Single-residue variants of a minibinder against a phage portal protein

The target is a phage portal protein from Paenibacillaceae, or possibly one domain of it. The site comprises a short strand and helical surfaces that mix hydrophobic and charged residues.

Target sequence: MSMKMFFADNAVQAEPQDVVVSDRFLDASGRPAAWKLRAISEELNEEIRGASTKRTKGKGSSGVPELDYNAYLGRMVAACVVYPDLNDAELQQSYGVRGASAVVRKMLLAGEFANLAAKVQEINGFDRDVSEISDEVKN

Starting binder, 75 residues: SSDAERKRRLRERFRRQARRYLRGRLDIAAARRGAEDLDPTEEFATLVFLKALERKGAARALLMQDFILEVAFSQ

Here is the predicted structure of the unmutated complex.
């Protein structure tokens, strides 16, 4: 039996979604510019989690993993933004920072960043997991 | 508000539980029993978070925490 449906060339790719993240960035027609958001693979998610995990060190310590949640969230959000290009050097310089996670936090109001983070998690399917688990806890 | 303070305390509890889980020091069964002493909203949120820890691991469960709180406090 063929399993060609699981091969990379035949897998349906999720298209980026157009989302208005902020009313403060206007396009040429004066309307809020849409951002393009994508889901990430588990391989990339594992890489981001690893980069955001520290080892605590001290005398007698063998190194205990500590997740830097704020770094993890910021890196995940930045990895999911296809447009604007948060890695663009001129964009980062215009906000006086380096790094895609740093620039998105500078660009957005606190509520706007929170909404973007929630949308990114929704696109990656994490909200569906909560619904399923919540239903099980309810009964 | 009272709900905002309750959510902040729950987020801190979730982070502590995730840290203990990563260190292999979280007794999930005991944590579930301890949740029975909380008010119903906090108990529900805690039980959902503990199940997410067990099934999805600490990083995924922490990403889910705001969805968990949204569901719990909308009941």
């Amino acid at each position: 039996m063929s399993m060609k449906m699981f091969f990379a060339d035949n897998a349906v790719q999720a298209e980026p979604q157009d989302v208005v993240v902020s009313d403060r960035f206007l396009d040429a027609s004066g309307r809020p510019a849409a951002w393009k958001l994508r889901a990430i693979s588990e391989e990339l998610n594992e890489e981001i989690r690893g980069a955001s995990t520290k080892r605590t060190k001290g005398k007698g310590s063998s190194g205990v993993p500590e997740l830097d949640y704020n770094a993890y969230l910021g890196r995940m959000v930045a990895a999911c933004v296809v447009y604007p290009d948060l890695n663009d050097a001129e964009l980062q310089q215009s906000y006086g920072v380096r790094g895609a996670s740093a620039v998105v936090r500078k660009m957005l109001l606190a509520g706007e960043f929170a909404n973007l983070a929630a949308k990114v998690q929704e696109i990656n399917g994490f909200d569906r997991d909560v619904s399923e688990i919540s239903d099980e806890v309810k009964n | 508000s009272s709900d905002a303070e309750r959510k902040r305390r729950l987020r801190e509890r979730f982070r502590r539980q995730a840290r203990r889980y990563l260190r292999g020091r979280l007794d999930i069964a005991a944590a579930r029993r301890g949740a029975e002493d909380l008010d119903p909203t906090e108990e529900f949120a805690t039980l959902v978070f503990l199940k997410a820890l067990e099934r999805k691991g600490a990083a995924r469960a922490l990403l889910m925490q705001d969805f968990i709180l949204e569901v719990a406090f909308s009941q």

Binder helix 1 meets the target strand around V64 and E66, helix 3 lies along target I133 and V137, and helix 4 faces target Y69, Y72, F126 and V130. All structures and binding outcomes here are computed predictions, not measurements. Each variant makes one change to the reference, the best design up to that point, and is compared with it.

1. The F67K variant is predicted to bind far more strongly than the starting design and becomes the reference. Lysine keeps the contacts with target D127 and V130 but leaves A118 and Q121, while binder L22 gains contact with target L67. A flexible, positive side chain probably suits the acidic D127 better than an aromatic ring, although no salt bridge is modelled.

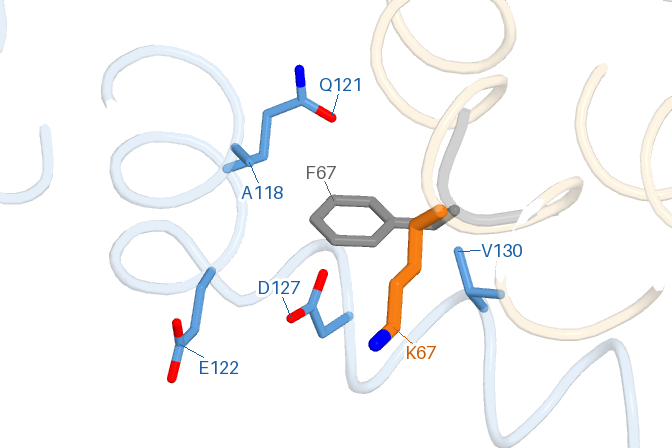
F67K near target A118, Q121, D127 and V130, with the old side chain gray, the new one orange and target residues blue. Dashes in these pictures mark polar contacts in a single prediction; the discussion ignores those that don't recur across predictions.

2. Following R19Q, the binder is expected to hold the target more tightly, and the change is carried forward. Binder positions 19 and 23 both lose their salt bridges to target E66, but glutamine rests against E66 and hydrogen-bonds to the target P65 backbone. An amide matched to the strand backbone appears to outweigh those charge pairs.

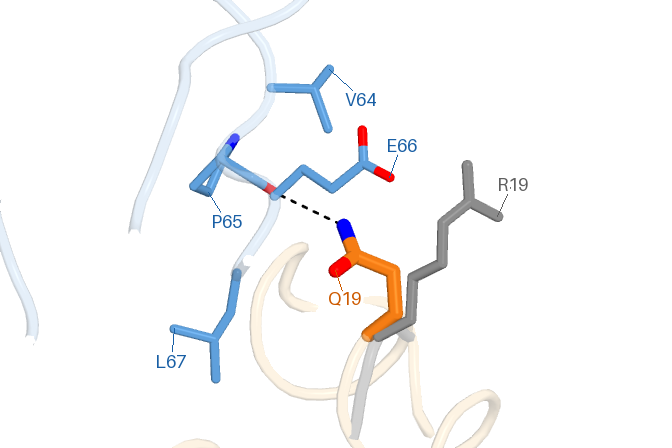
R19Q beside target V64, P65, E66 and L67.

3. Introduced into the binder, R25E leaves predicted affinity about the same, so the reference stands. Neither side chain at this loop position makes lasting contact with the target, which plausibly explains why charge reversal is tolerated.

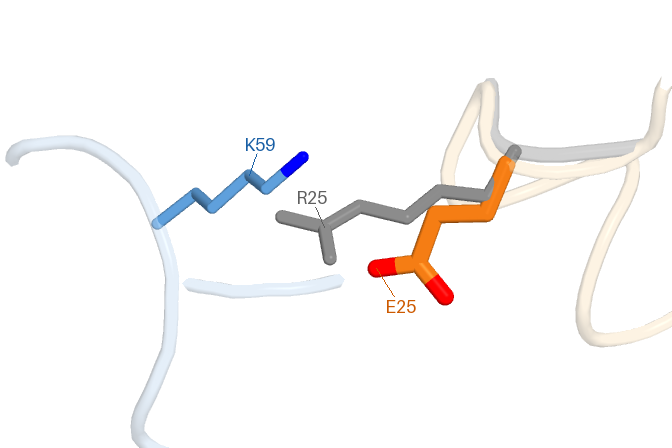
R25E with target K59.

4. Incorporating R60M is not expected to alter affinity appreciably, and the change is not kept. Methionine stays against target F126 but gives up arginine's salt bridges to target E42 and D129, suggesting that these bring little net benefit.

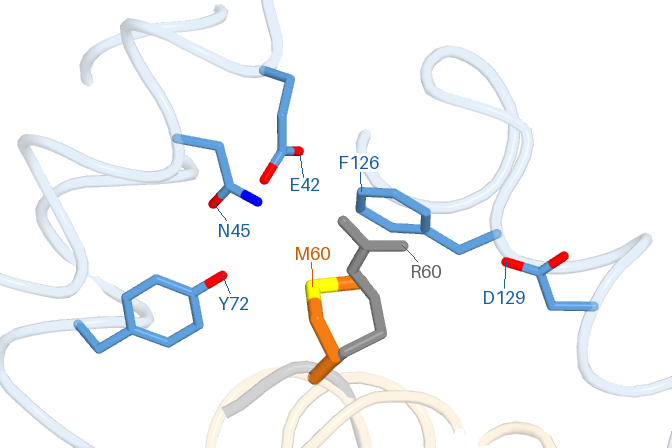
R60M near target E42, F126 and D129.

5. Q19K is a setback for predicted binding and is dropped. The hydrogen bond to the target P65 backbone disappears, and lysine only grazes target E66. With both arginine and lysine ranking below glutamine, backbone hydrogen bonding seems more useful here than positive charge.

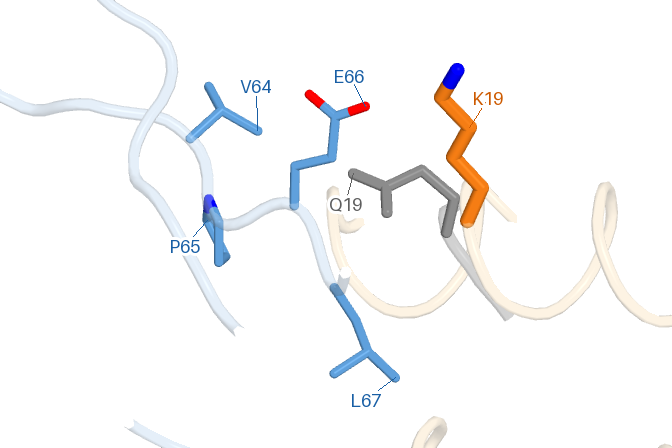
Q19K beside target P65, E66 and L67.

6. For A59Y, the predicted effect on binding is roughly neutral, and the reference stands. Tyrosine retains alanine's contacts with target R49 and Y72, reaches L67 and Y69, and hydrogen-bonds to T53 and the backbones of S52 and D68. Elsewhere contacts are both gained and lost, and losses such as the salt bridge from binder R60 to target E42 may offset the wider footprint.

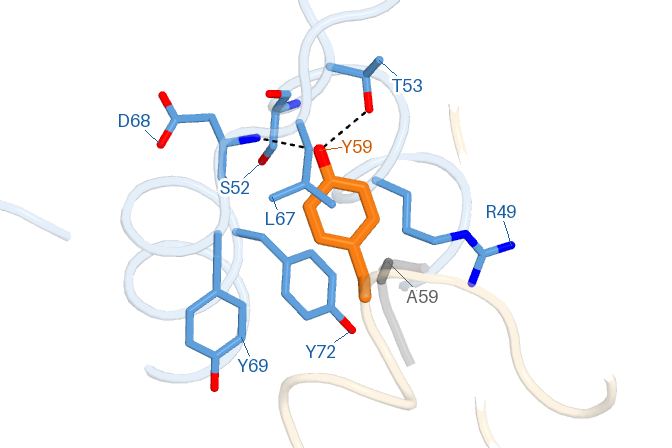
A59Y among target R49, S52, T53, L67, D68, Y69 and Y72.

7. The K67F variant is predicted to bind far more weakly than the reference, so lysine stays. The restored ring touches target A118, Q121 and E122 as well as D127 and V130. The broader contact apparently does not compensate for putting a nonpolar group in place of a positive charge among acidic residues.

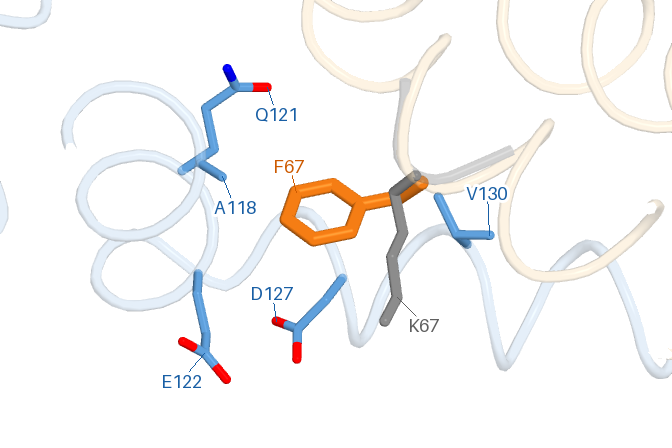
K67F near target A118, Q121, E122, D127 and V130.

8. Following V71A, the binder is expected to bind about as tightly as the reference, which is retained. Valine only brushes target V130 and S134, and alanine has no persistent contact, consistent with a peripheral position on helix 4.

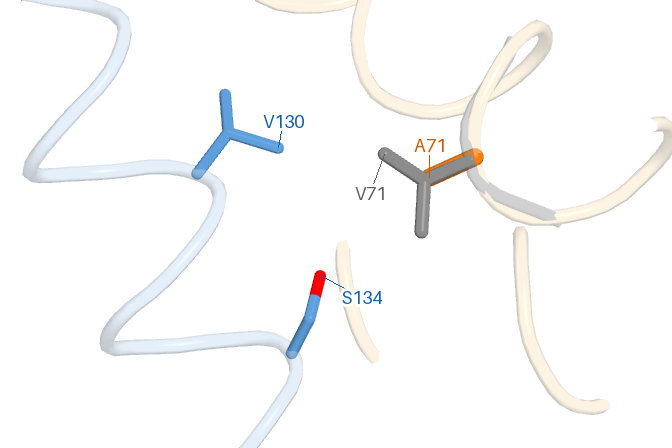
V71A with target V130 and S134.

9. A59Q gives a predicted affinity that is severely compromised, and it is set aside. Glutamine adds target L67 to the contacts with R49 and Y72, while binder R60 loses its salt bridge to target D129. The contacts do not explain so large a drop, since tyrosine fits here and R60M sheds the same bridge harmlessly. Burial of an unpaired amide is one possibility.

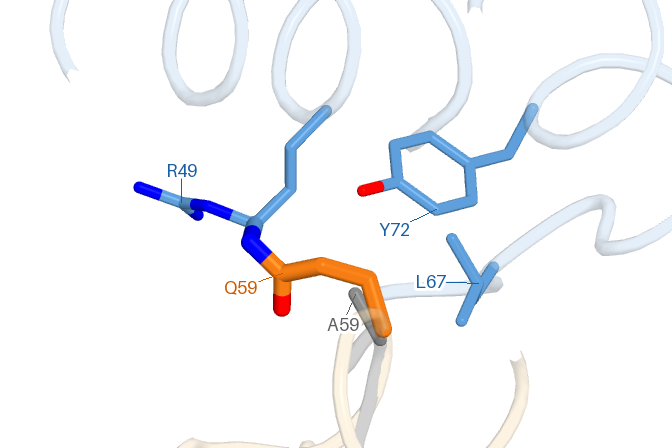
A59Q near target R49, L67 and Y72.

10. Incorporating L63Q is expected to reduce affinity sharply, so leucine remains. In the reference, this helix 4 side chain nestles among target Y69, Y72 and F126. Glutamine preserves a backbone hydrogen bond to target Q121 and adds a hydrogen bond to Y72, but loses Y69. The new bond probably cannot repay the cost of placing a polar group in an aromatic pocket.

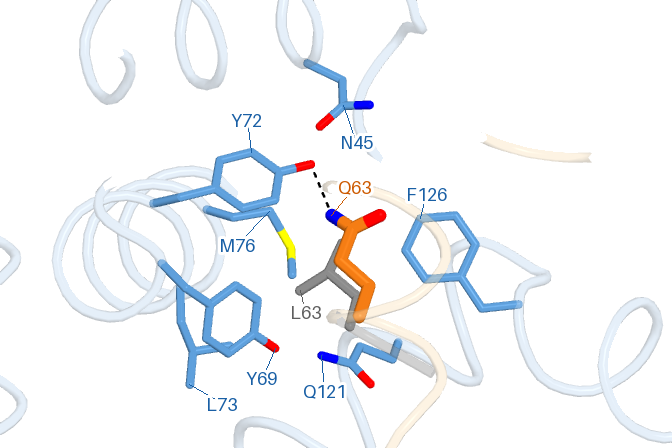
L63Q among target Y69, Y72, M76, Q121 and F126.

11. Introduced into helix 3, V48L is a large setback for predicted binding and is not kept. Leucine retains valine's contacts with target I133 and V137 and reaches S134, which binder F44 no longer touches. Both side chains are hydrophobic, so shape is the likely issue, with the longer one unsettling the fit between helices.

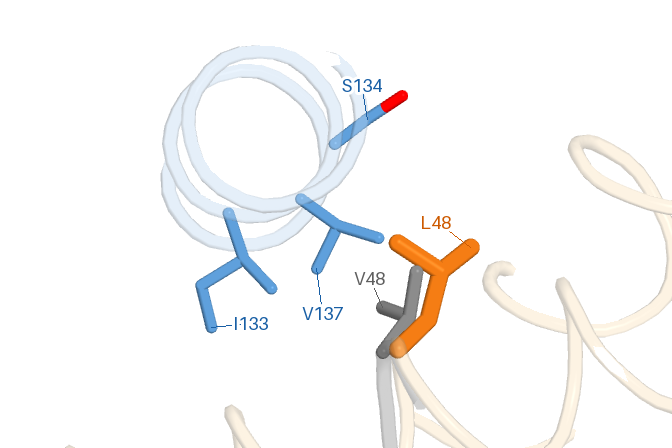
V48L against target I133, S134 and V137.

12. For K67Y, the predicted effect on binding is strongly unfavorable, and lysine is retained. Tyrosine still meets target D127 and V130, adding contact with Q121 and a hydrogen bond to the A118 backbone. As with phenylalanine, the extra contacts seem a poor exchange for a flexible cation.

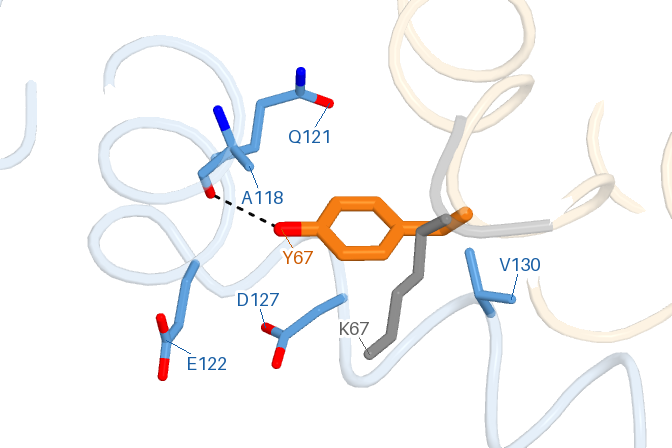
K67Y near target A118, Q121, D127 and V130.

13. The A52F variant is predicted to bind more weakly than the reference and is dropped. Alanine scarcely reaches target I133, whereas phenylalanine presses against D129, V130 and I133. Among other shifts, binder V48 loses target I133 and binder M64 loses target D129, suggesting that the ring displaces its neighbors.

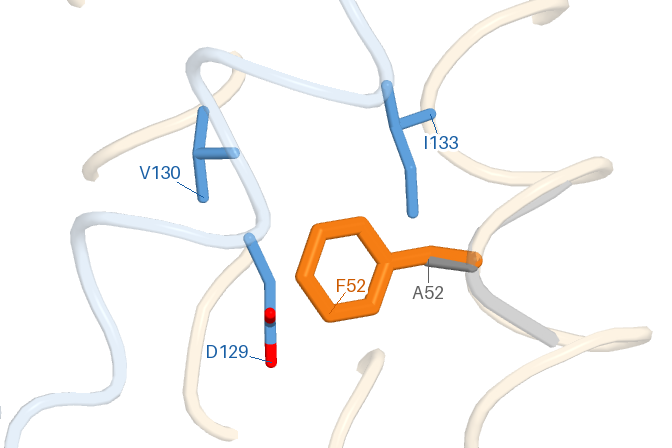
A52F beside target D129, V130 and I133.

14. Following L22Q, the binder is expected to bind less tightly, so leucine stays. Leucine lies across target P65, E66 and L67, whereas glutamine only skims P65 and L67. Binder Q19 also loses its hydrogen bond to target P65, although binder R23 regains its salt bridge to target E66. Leucine probably steadies helix 1 against the strand.

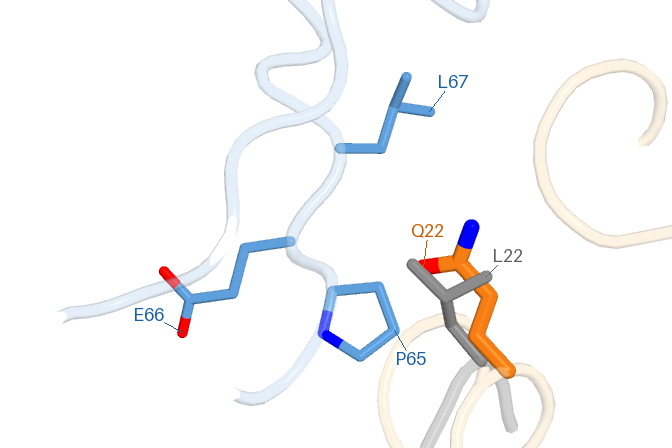
L22Q beside target P65, E66 and L67.

15. R60W gives a lower predicted affinity and is not adopted. Tryptophan keeps target F126 and trades the salt bridges to E42 and D129 for contact with D129, V130 and I133. As with A52F, binder V48 and M64 lose target I133 and D129, respectively. Because methionine is tolerated, crowding is a likelier cause than lost charge.

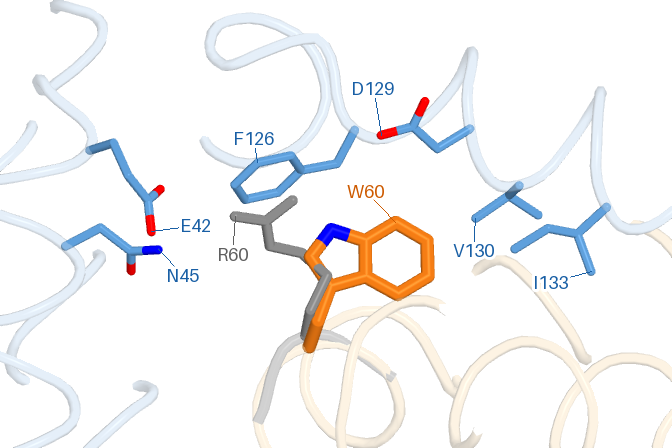
R60W near target E42, F126, D129, V130 and I133.

16. Incorporating V48Q is expected to reduce affinity greatly, and valine remains. Glutamine maintains contact with target I133 and V137 and hydrogen-bonds to S134, while binder K67 loses target D127. A longer, polar side chain appears ill suited to this hydrophobic patch, even with a bonding partner.

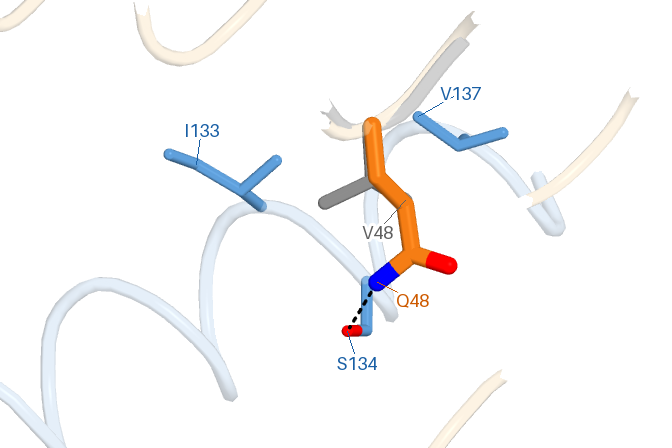
V48Q against target I133, S134 and V137.

17. V48W is a major setback for predicted binding and is discarded. Tryptophan keeps target I133 but leaves V137 for V130 and S134, hydrogen-bonding to the V130 backbone. Binder F44 and L47 lose target S134 and V137, respectively, and binder Q19 loses its bond to target P65. Together with leucine and glutamine, this suggests that there is little room beyond valine.

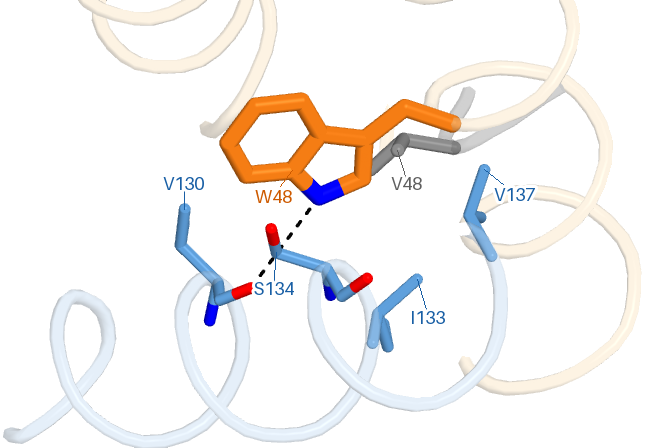
V48W against target V130, I133, S134 and V137.

18. For L47A, the predicted effect on binding is about neutral, leaving the reference unchanged. Alanine still touches target V137, and binder K51 now does too, so leucine's extra bulk appears dispensable.

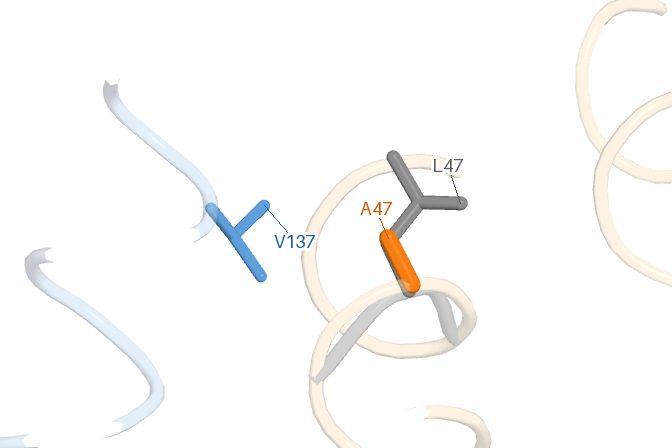
L47A with target V137.

19. The R60H variant is predicted to bind more strongly and becomes the reference. Histidine forgoes the salt bridges to target E42 and D129, stays against F126 and adds a hydrogen bond to its backbone. Binder K51 gains contact with target E136, while binder M64 loses target D129. The compact ring plausibly supplies a bond that methionine lacks without the bulk of tryptophan.

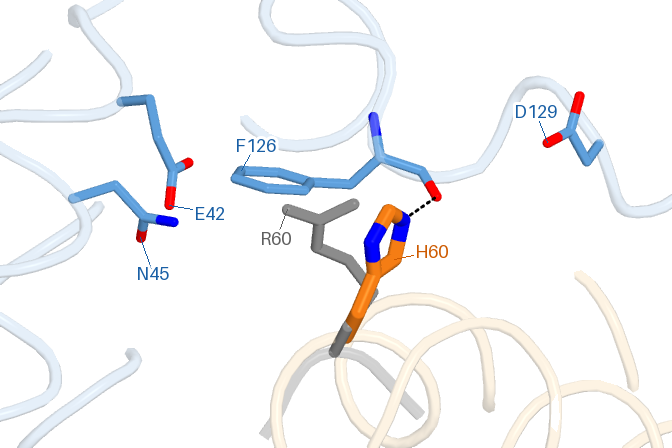
R60H near target E42, N45, F126 and D129.

The best design overall combines F67K, R19Q and R60H. It is predicted to bind far better than the start, and its interface is modelled with confidence.

Final sequence: SSDAERKRRLRERFRRQAQRYLRGRLDIAAARRGAEDLDPTEEFATLVFLKALERKGAAHALLMQDKILEVAFSQ

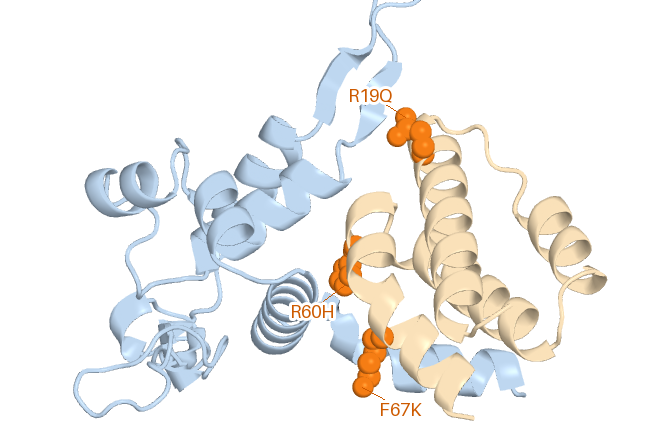
The whole final complex, with the target pale blue, the binder pale orange and side chains that differ from the start as orange spheres.

Against this target, the predictions favor closely fitted hydrophobic side chains: binder L63 among target Y69, Y72 and F126, binder V48 against target I133 and V137, and binder L22 on the target strand. Around these, they favor polar groups that reach the target backbone, with binder Q19 at target P65 and L67 and binder H60 at target F126, together with a lysine at binder position 67 beside target D127. Binder positions 25, 47 and 71 tolerate the changes tried.

The predictions disfavor aromatic rings at binder positions 52 and 67, tryptophan at 60, positive charge at 19, larger replacements for valine at 48, and glutamine at 22, 59 or 63. Added contacts and salt bridges alone are a poor guide to predicted affinity, which appears to depend more on side chains that match the local chemistry without displacing their neighbors.